Student: The surface this nanobody covers is mostly beta strand with adjoining loops, where aromatic side chains lie among charged ones. It belongs to a seed plant protein, an (S)-ureidoglycine aminohydrolase cupin domain-containing protein.

The target sequence is: MASSSSSASTSGSLRITVEKNPPESRLSQLGIKSWPKWGCSPGTYPLKFDAEETCYMVRGKVKAYTKGSSEFVEFGAGDLVIIPKGMSCTWEVSVAVDKYYKFDQSSP

The starting nanobody is: EVQLVESGGGVVQPGGSLRLSCAASGFTFSDSNMYWYRQAAGIERELIATINIFGDTDYVDSVKGRFTISRDNSENTMYLQMNSLRAEDTGLYYCARKPMTRQYKYYWGQGTLVTVSS

Modelled complex:
Amino acid sequence: MASSSSSASTSGSLRITVEKNPPESRLSQLGIKSWPKWGCSPGTYPLKFDAEETCYMVRGKVKAYTKGSSEFVEFGAGDLVIIPKGMSCTWEVSVAVDKYYKFDQSSP
Amino acid sequence: EVQLVESGGGVVQPGGSLRLSCAASGFTFSDSNMYWYRQAAGIERELIATINIFGDTDYVDSVKGRFTISRDNSENTMYLQMNSLRAEDTGLYYCARKPMTRQYKYYWGQGTLVTVSS
Repeated sequence: MASSSSSASTSGSLRITVEKNPPESRLSQLGIKSWPKWGCSPGTYPLKFDAEETCYMVRGKVKAYTKGSSEFVEFGAGDLVIIPKGMSCTWEVSVAVDKYYKFDQSSP
Repeated sequence: EVQLVESGGGVVQPGGSLRLSCAASGFTFSDSNMYWYRQAAGIERELIATINIFGDTDYVDSVKGRFTISRDNSENTMYLQMNSLRAEDTGLYYCARKPMTRQYKYYWGQGTLVTVSS
């Protein structure tokens, strides 16, 4: 079976970063209580991140599949997640999401 | 076309109350996370209140206990009840919507002016 020329190697340079259960002092230093909130029901969502997003998961359970890859990143309640600018991914949500989020306004 | 139309702004004395409305159309309101922002002259817009699709609310410290965000999905309308108004609450108040699939995209209303003066 011939392998196709793979854009997966290019998409593999974008990574979702997960900090599991950061201490409350870290969350306070970030100022998450001043961030807007976002939520979604369980389901499958194609998502596009045109700017870098930092978010703190108050509730949820998510498998995030990056476009062009079978690999996924898991995160859920208590996790601080950084999603890079330009990321296209599919979120498989098994527990409803409630997150604080902030966009990075920096130039690329 | 997505439209958000704010109303209910006006001039009020310190300690007074106002109720703002945001009438929404052109999208499924019940599936949208919604926000109130305000902008004083010469300052960037600041978040003041959030209501998610489940009705969970959050507020910035400067308005907590004085302002109440709410939604009526049957009327496609979001509200901001503002009590105990202060001079620093003066500004242009915007409702905002974040679509489900685009995580940085916001739609904004035109704003409604709130002036708190003695």

How should I read the comparisons?

Tutor: Every structure and outcome here is computed, and none is measured. Each mutant is made from the best design so far, the incumbent, and compared with it. Numbering runs sequentially along each chain, without an antibody scheme.

Student: In the binder's CDR3, Met100 rests against the target's Trp38, Cys40 and Tyr45. Tell me whether changing methionine 100 to isoleucine affects binding.

Tutor: It doesn't appear to in the prediction, so the incumbent stays. Isoleucine reaches the same residues, though binder Tyr106 loses touch with target Phe103. Another hydrophobic side chain seems adequate in this setting.

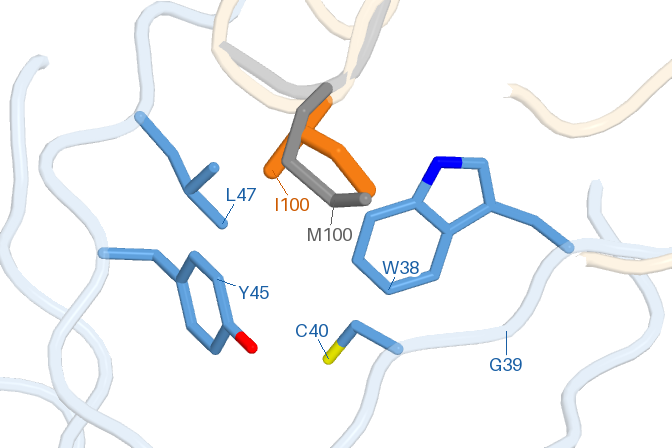
Methionine 100 to isoleucine, with the old side chain gray, the new one orange, and target residues including Trp38, Cys40 and Tyr45 blue. Here and below, any dashes link polar atoms that lie close in one sampled model; the description keeps to bonds found in a majority of the models.

Student: Ile53 in CDR2 lies against target Gly39 and Cys40. If the isoleucine 53 to lysine mutant were built, would it beat the incumbent?

Tutor: Probably not; it is predicted to fall far short. No reliable bound arrangement emerges, so there are no new contacts to describe. A long, charged side chain may be hard to fit against that small, uncharged patch.

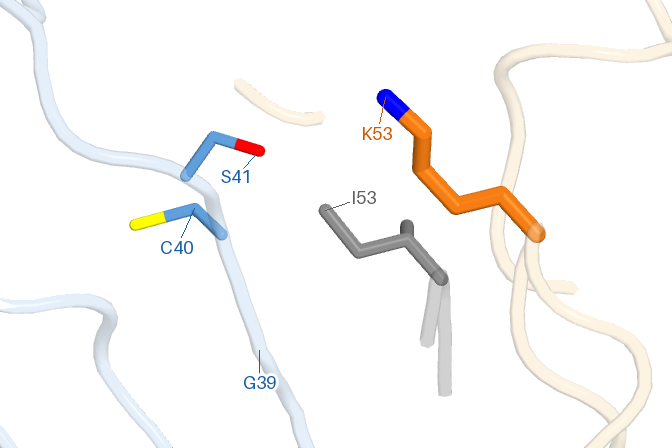
Isoleucine 53 to lysine, beside target Gly39, Cys40 and Ser41.

Student: Back to binder Met100, on target Trp38, Cys40 and Tyr45. Label methionine 100 to lysine as gain, loss or neutral.

Tutor: A predicted loss. Lysine keeps only Tyr45, and binder Tyr106 no longer leans on target Tyr101. Its charged tip probably suits this hydrophobic surface poorly.

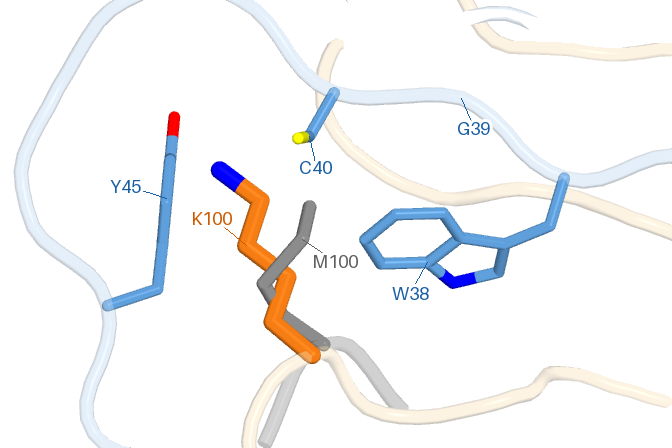
Methionine 100 to lysine, with target Trp38, Cys40 and Tyr45.

Student: Tyr104 in CDR3 touches target Asp50, Ala51 and Phe103. Assume we change tyrosine 104 to isoleucine. Is binding predicted to drop?

Tutor: Yes, it is. Isoleucine touches the same residues, but binder Gln103 loses a hydrogen bond to target Lys99, and binder Tyr106 its packing with target Tyr101. Branching close to the backbone may disturb the surrounding loop.

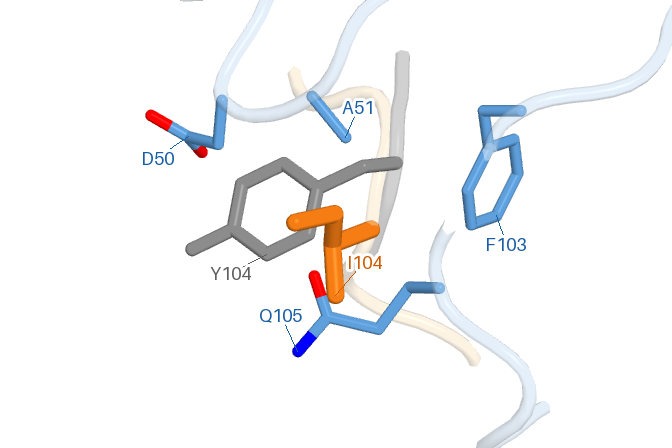
Tyrosine 104 to isoleucine, near target Asp50, Ala51 and Phe103.

Student: Binder Thr101, also in CDR3, makes a backbone-to-backbone hydrogen bond with target Lys48. Does threonine 101 to asparagine affect binding?

Tutor: It doesn't appear to; predicted binding is about level, and threonine stays. The bond survives, as is reasonable for one that uses no side-chain atoms.

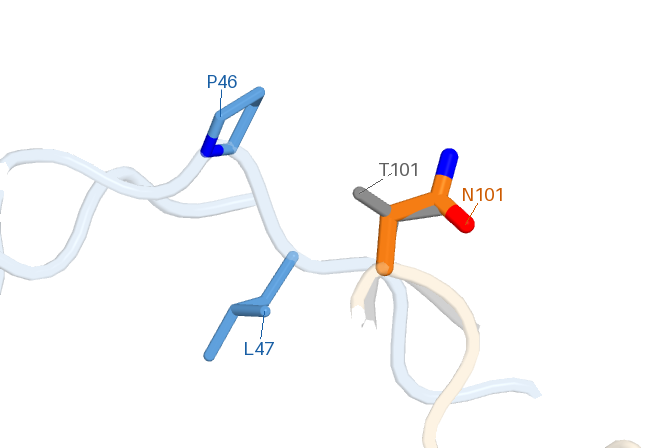
Threonine 101 to asparagine, alongside target Pro46 and Leu47.

Student: Binder Tyr104 still sits against target Asp50, Ala51 and Phe103. Would a tyrosine 104 to serine mutant outdo the incumbent?

Tutor: Most likely, yes. It is predicted to bind better and becomes the incumbent. Serine keeps those contacts and adds hydrogen bonds to the backbone of Asp50 and Ala51, while binder Trp108 now meets target Pro108. The short side chain probably places its hydroxyl where tyrosine's cannot go.

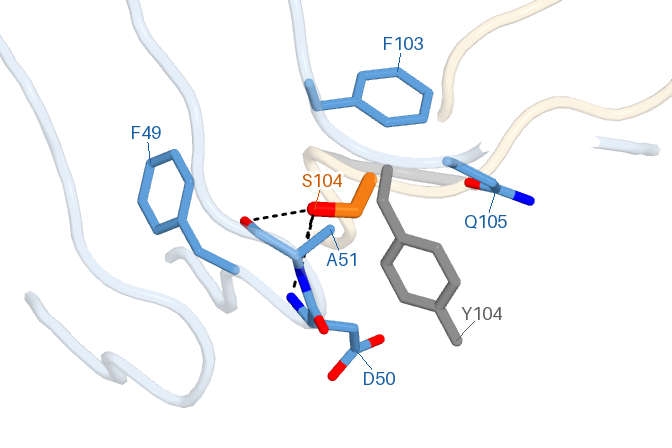
Tyrosine 104 to serine, with target Phe49, Asp50, Ala51 and Phe103.

Student: Next door, binder Gln103 lies against target Trp38, Leu47 and Phe49, pairs its backbone with Lys48 and hydrogen-bonds to Lys99. Is glutamine 103 to valine a gain, a loss or neutral?

Tutor: A large predicted loss. Valine retains only Phe49. Binder Arg102 leaves target Lys48, and binder Ser104 trades its bonds to the target backbone for one to the Asp50 side chain. Valine seems too short to fill the site, and it has no polar tip.

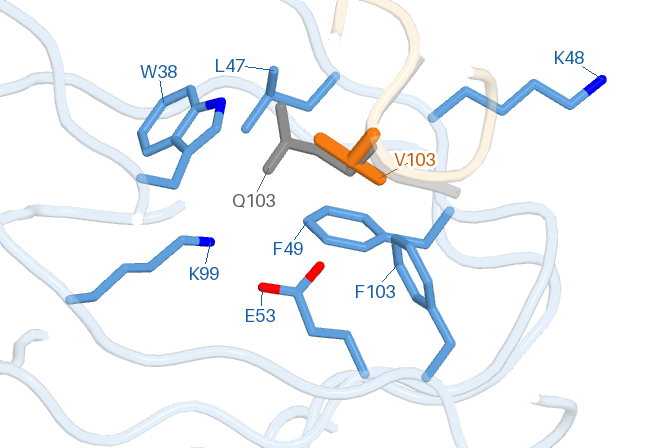
Glutamine 103 to valine, among target Trp38, Leu47, Lys48, Phe49 and Lys99.

Student: Suppose that same glutamine, with its packing and hydrogen bonds, loses its side chain altogether: glutamine 103 to glycine. Is binding expected to drop?

Tutor: Yes, steeply. The backbone bond to target Lys48 remains, but the packing is gone. Binder Arg102 loses its target contacts and Ser104 its bond to target Asp50, although binder Lys98 gains target Phe103. Backbone pairing alone apparently cannot hold this stretch in place.

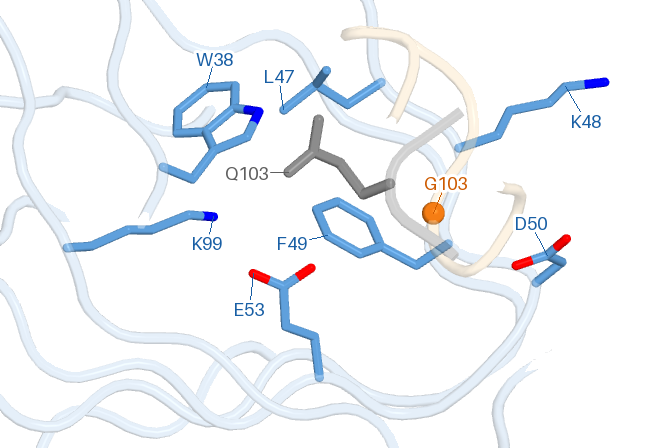
Glutamine 103 to glycine, with target Trp38, Lys48, Phe49 and Asp50.

Student: Phe54 in CDR2 contacts target Cys40 and Ala96. Tell me whether phenylalanine 54 to isoleucine makes a difference.

Tutor: It seems to: predicted binding improves, and the replacement is carried forward with Ser104. Isoleucine lies on target Cys40 and Ser41, and binder Asn52 takes over from Ile53 against target Gly39. Binder Asp58 loses its hydrogen bond to target Tyr100, and binder Met100 its contact with Cys40. A smaller hydrophobic residue may seat the loop better, though this mixed exchange doesn't settle the reason.

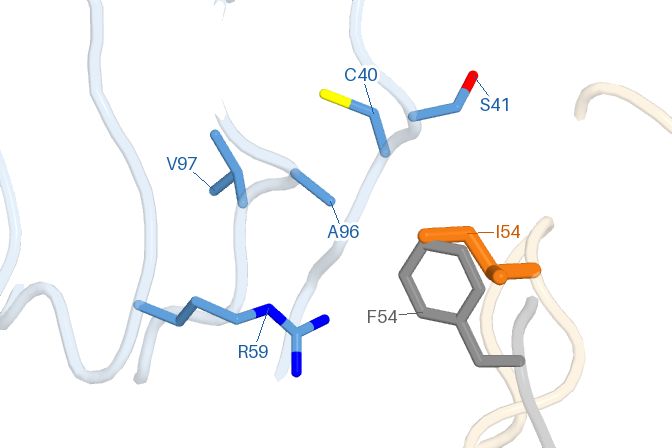
Phenylalanine 54 to isoleucine, near target Cys40, Ser41 and Ala96.

Student: In this incumbent, binder Gln103 touches target Trp38, Leu47 and Phe49 and pairs with Lys48, without the Lys99 bond. Would glutamine 103 to valine come out ahead here?

Tutor: Probably not; it is predicted to trail far behind. Valine keeps the backbone bond and Phe49 but misses Trp38 and Leu47. With nothing lost elsewhere, reaching those residues looks like glutamine's main contribution.

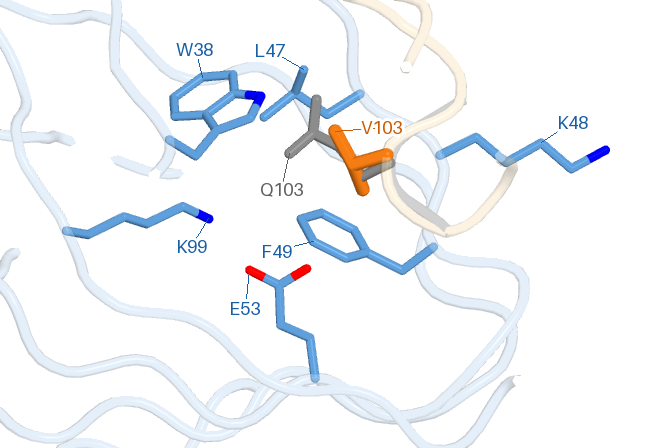
Glutamine 103 to valine, beside target Trp38, Leu47, Lys48 and Phe49.

Student: Binder Ile54 now rests on target Cys40 and Ser41. How would you label isoleucine 54 to leucine: gain, loss or neutral?

Tutor: Neutral in the prediction, so isoleucine remains. Leucine makes the same contacts, suggesting that this spot accepts either branching pattern at this size.

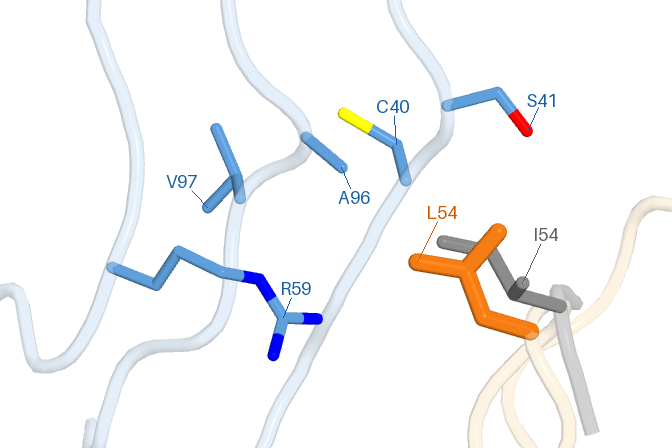
Isoleucine 54 to leucine, with target Cys40 and Ser41.

Student: Arg102 in CDR3 lies along target Lys48 and forms a salt bridge with Asp50. Assume arginine 102 to glutamate is introduced. Is binding predicted to drop?

Tutor: No, it's predicted to rise, and this mutant becomes the incumbent. Glutamate gives up the salt bridge and only grazes Lys48, while binder Thr101 gains a hydrogen bond to the backbone of target Pro46. That bond, or removing a positive charge beside Lys48, may help; glutamate's own contacts don't explain the gain.

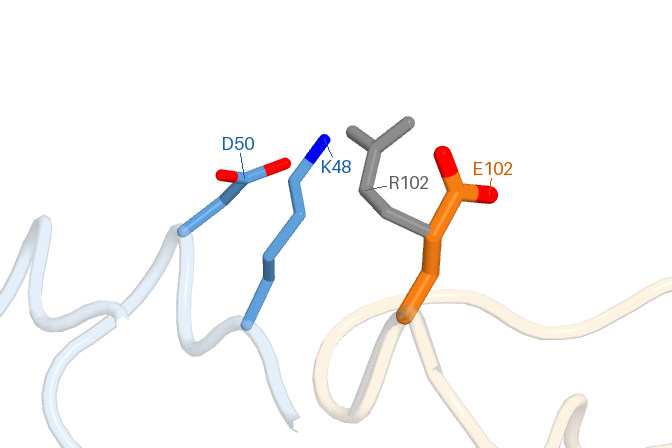
Arginine 102 to glutamate, near target Lys48 and Asp50.

Student: Asp56 in CDR2 forms a salt bridge with target Arg59 but also sits near the like-charged target Asp98. Does aspartate 56 to tyrosine alter binding?

Tutor: It seems to: modelled binding weakens. Tyrosine finds no lasting contact with the target. The salt bridge is presumably worth more than any relief from repulsion.

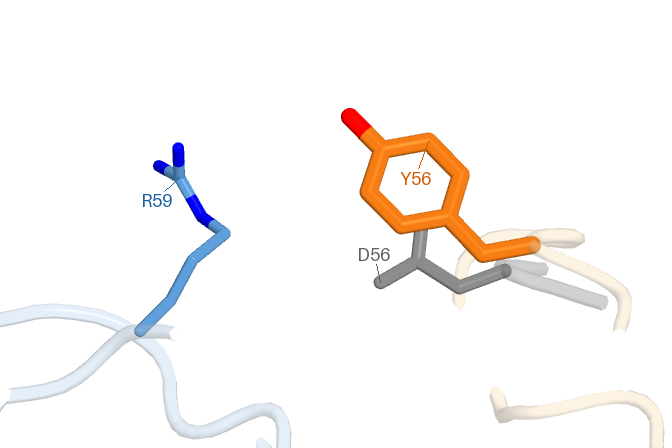
Aspartate 56 to tyrosine, with target Arg59.

Student: Binder Gln103 still spans target Trp38, Leu47 and Phe49 and pairs with Lys48. If built, would glutamine 103 to asparagine beat the incumbent?

Tutor: Probably not; its predicted binding is far weaker. Asparagine keeps Phe49 and the backbone bond only. Binder Met100 also loses target Leu47, and binder Thr101 its bond to target Pro46. The amide is the same but the chain is one carbon shorter, which again points to reach.

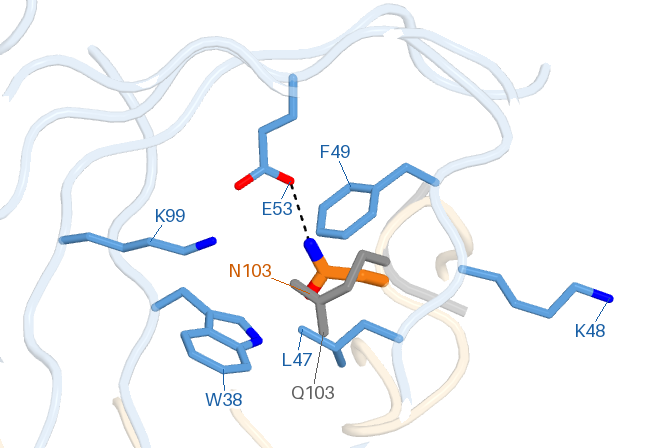
Glutamine 103 to asparagine, among target Trp38, Leu47, Lys48 and Phe49.

Student: Binder Ser104 bonds to the backbone of target Asp50 and Ala51 and touches Phe103. Label serine 104 to threonine as gain, loss or neutral.

Tutor: A computed loss. Threonine keeps the packing and adds target Phe49, but the hydrogen bonds vanish, and binder Tyr106 comes off target Phe103. The extra methyl group probably keeps the hydroxyl from lining up with the backbone.

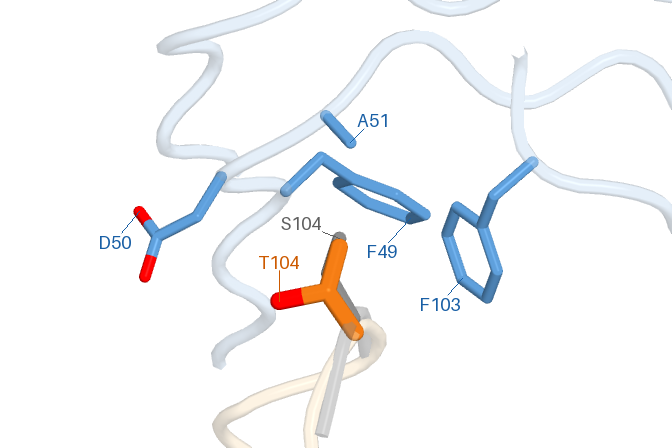
Serine 104 to threonine, beside target Phe49, Asp50, Ala51 and Phe103.

Student: Take that serine again, bonded to target Asp50 and Ala51, and assume serine 104 to arginine. Is binding expected to fall?

Tutor: Yes, by a lot. Arginine touches the same residues without those hydrogen bonds. Binder Thr101 loses its bonds to target Pro46 and Lys48, and binder Met100 shifts from target Leu47 to Cys40. Accommodating the long, charged side chain may pull CDR3 out of position.

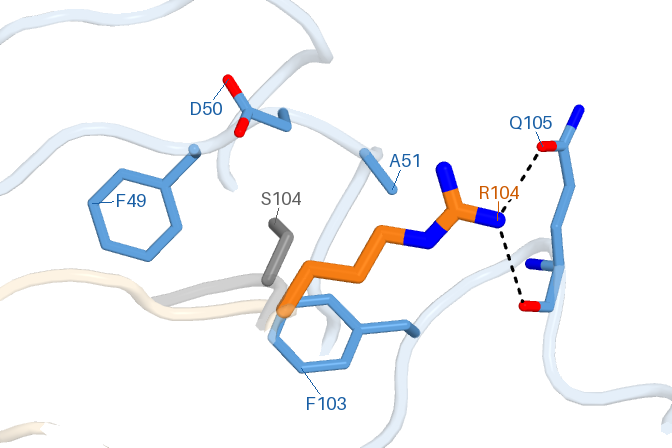
Serine 104 to arginine, with target Asp50, Ala51 and Phe103.

Student: In CDR1, Asn33 leans on target Trp38 and hydrogen-bonds to the backbone of Gly39. Tell me whether asparagine 33 to serine affects binding.

Tutor: It seems to: predicted binding weakens. Serine only brushes those residues, and a contact gained between binder Trp108 and target Pro108 doesn't compensate. Serine is probably too short to make the bond here.

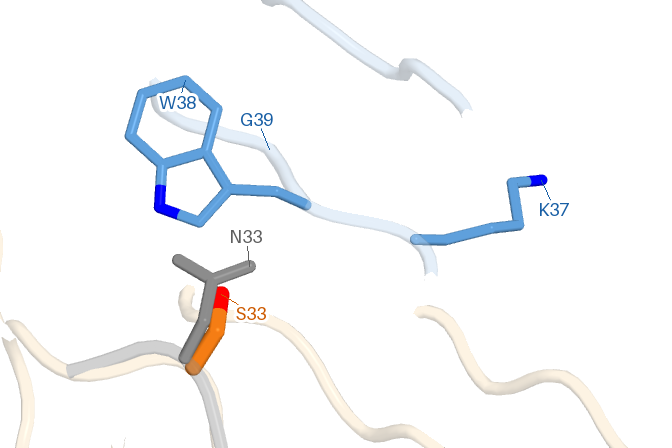
Asparagine 33 to serine, near target Lys37, Trp38 and Gly39.

Student: From the same asparagine, on target Trp38 and Gly39, would asparagine 33 to tyrosine surpass the incumbent?

Tutor: Probably not; it is predicted to fall short. Tyrosine bonds to the Gly39 backbone and covers target Lys37, Trp38 and Gly39. But binder Asn52, Ile53 and Ile54 lose their respective contacts with target Gly39, Cys40 and Ser41. The ring may win its own contacts by displacing CDR2.

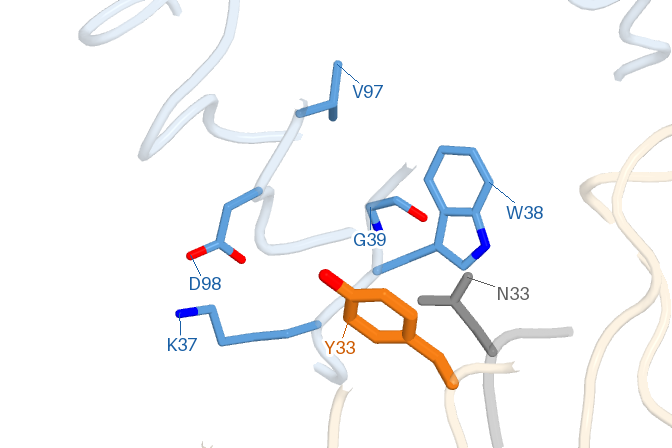
Asparagine 33 to tyrosine, with target Lys37, Trp38, Gly39 and Asp98.

Student: Binder Met100 now lies against target Trp38, Tyr45 and Leu47. In this incumbent, is methionine 100 to isoleucine a gain, a loss or neutral?

Tutor: A predicted loss. Isoleucine misses Trp38 and scarcely reaches Tyr45 and Leu47, although binder Gln103 regains its bond to target Lys99. The same replacement is neutral in the starting design, so the loop may now sit where methionine's length matters.

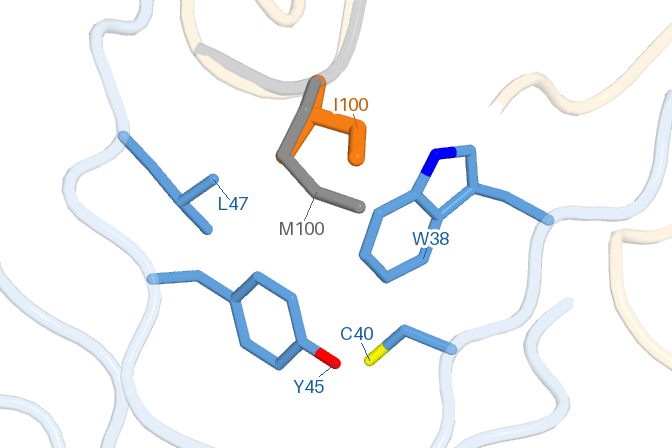
Methionine 100 to isoleucine, beside target Trp38, Tyr45 and Leu47.

Student: Which design ranks highest overall?

Tutor: The one combining phenylalanine 54 to isoleucine, arginine 102 to glutamate and tyrosine 104 to serine. It is predicted to bind far better than the start, with a confidently modelled interface.

Its sequence is: EVQLVESGGGVVQPGGSLRLSCAASGFTFSDSNMYWYRQAAGIERELIATINIIGDTDYVDSVKGRFTISRDNSENTMYLQMNSLRAEDTGLYYCARKPMTEQSKYYWGQGTLVTVSS

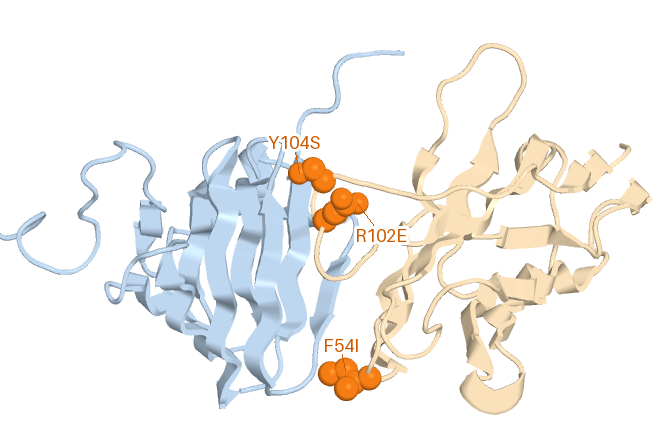
The whole final complex, with the target pale blue, the binder pale orange and the side chains that differ from the start as orange spheres.

Student: So what does this target want from a binder?

Tutor: The predictions favor a CDR3 that follows the target backbone from Pro46 to Ala51 while covering the hydrophobic patch around Trp38. On the binder, that means glutamine at 103 for its reach, methionine at 100 for flexible nonpolar packing, and serine at 104 for a small hydroxyl that bonds to backbone. Glutamate is preferred to arginine at 102, despite the lost salt bridge.

In the other loops, they favor asparagine at 33, isoleucine at 53, isoleucine or leucine at 54, and aspartate at 56 opposite target Arg59. Binder Tyr35, Lys98 and Tyr106 also gather around target Tyr101, though no mutant tests them.

They argue against shortening binder residue 103, placing lysine at 53 or 100, and putting branched or bulky side chains at 104. They also disfavor a ring at 33, which adds contacts of its own while its neighbors lose theirs.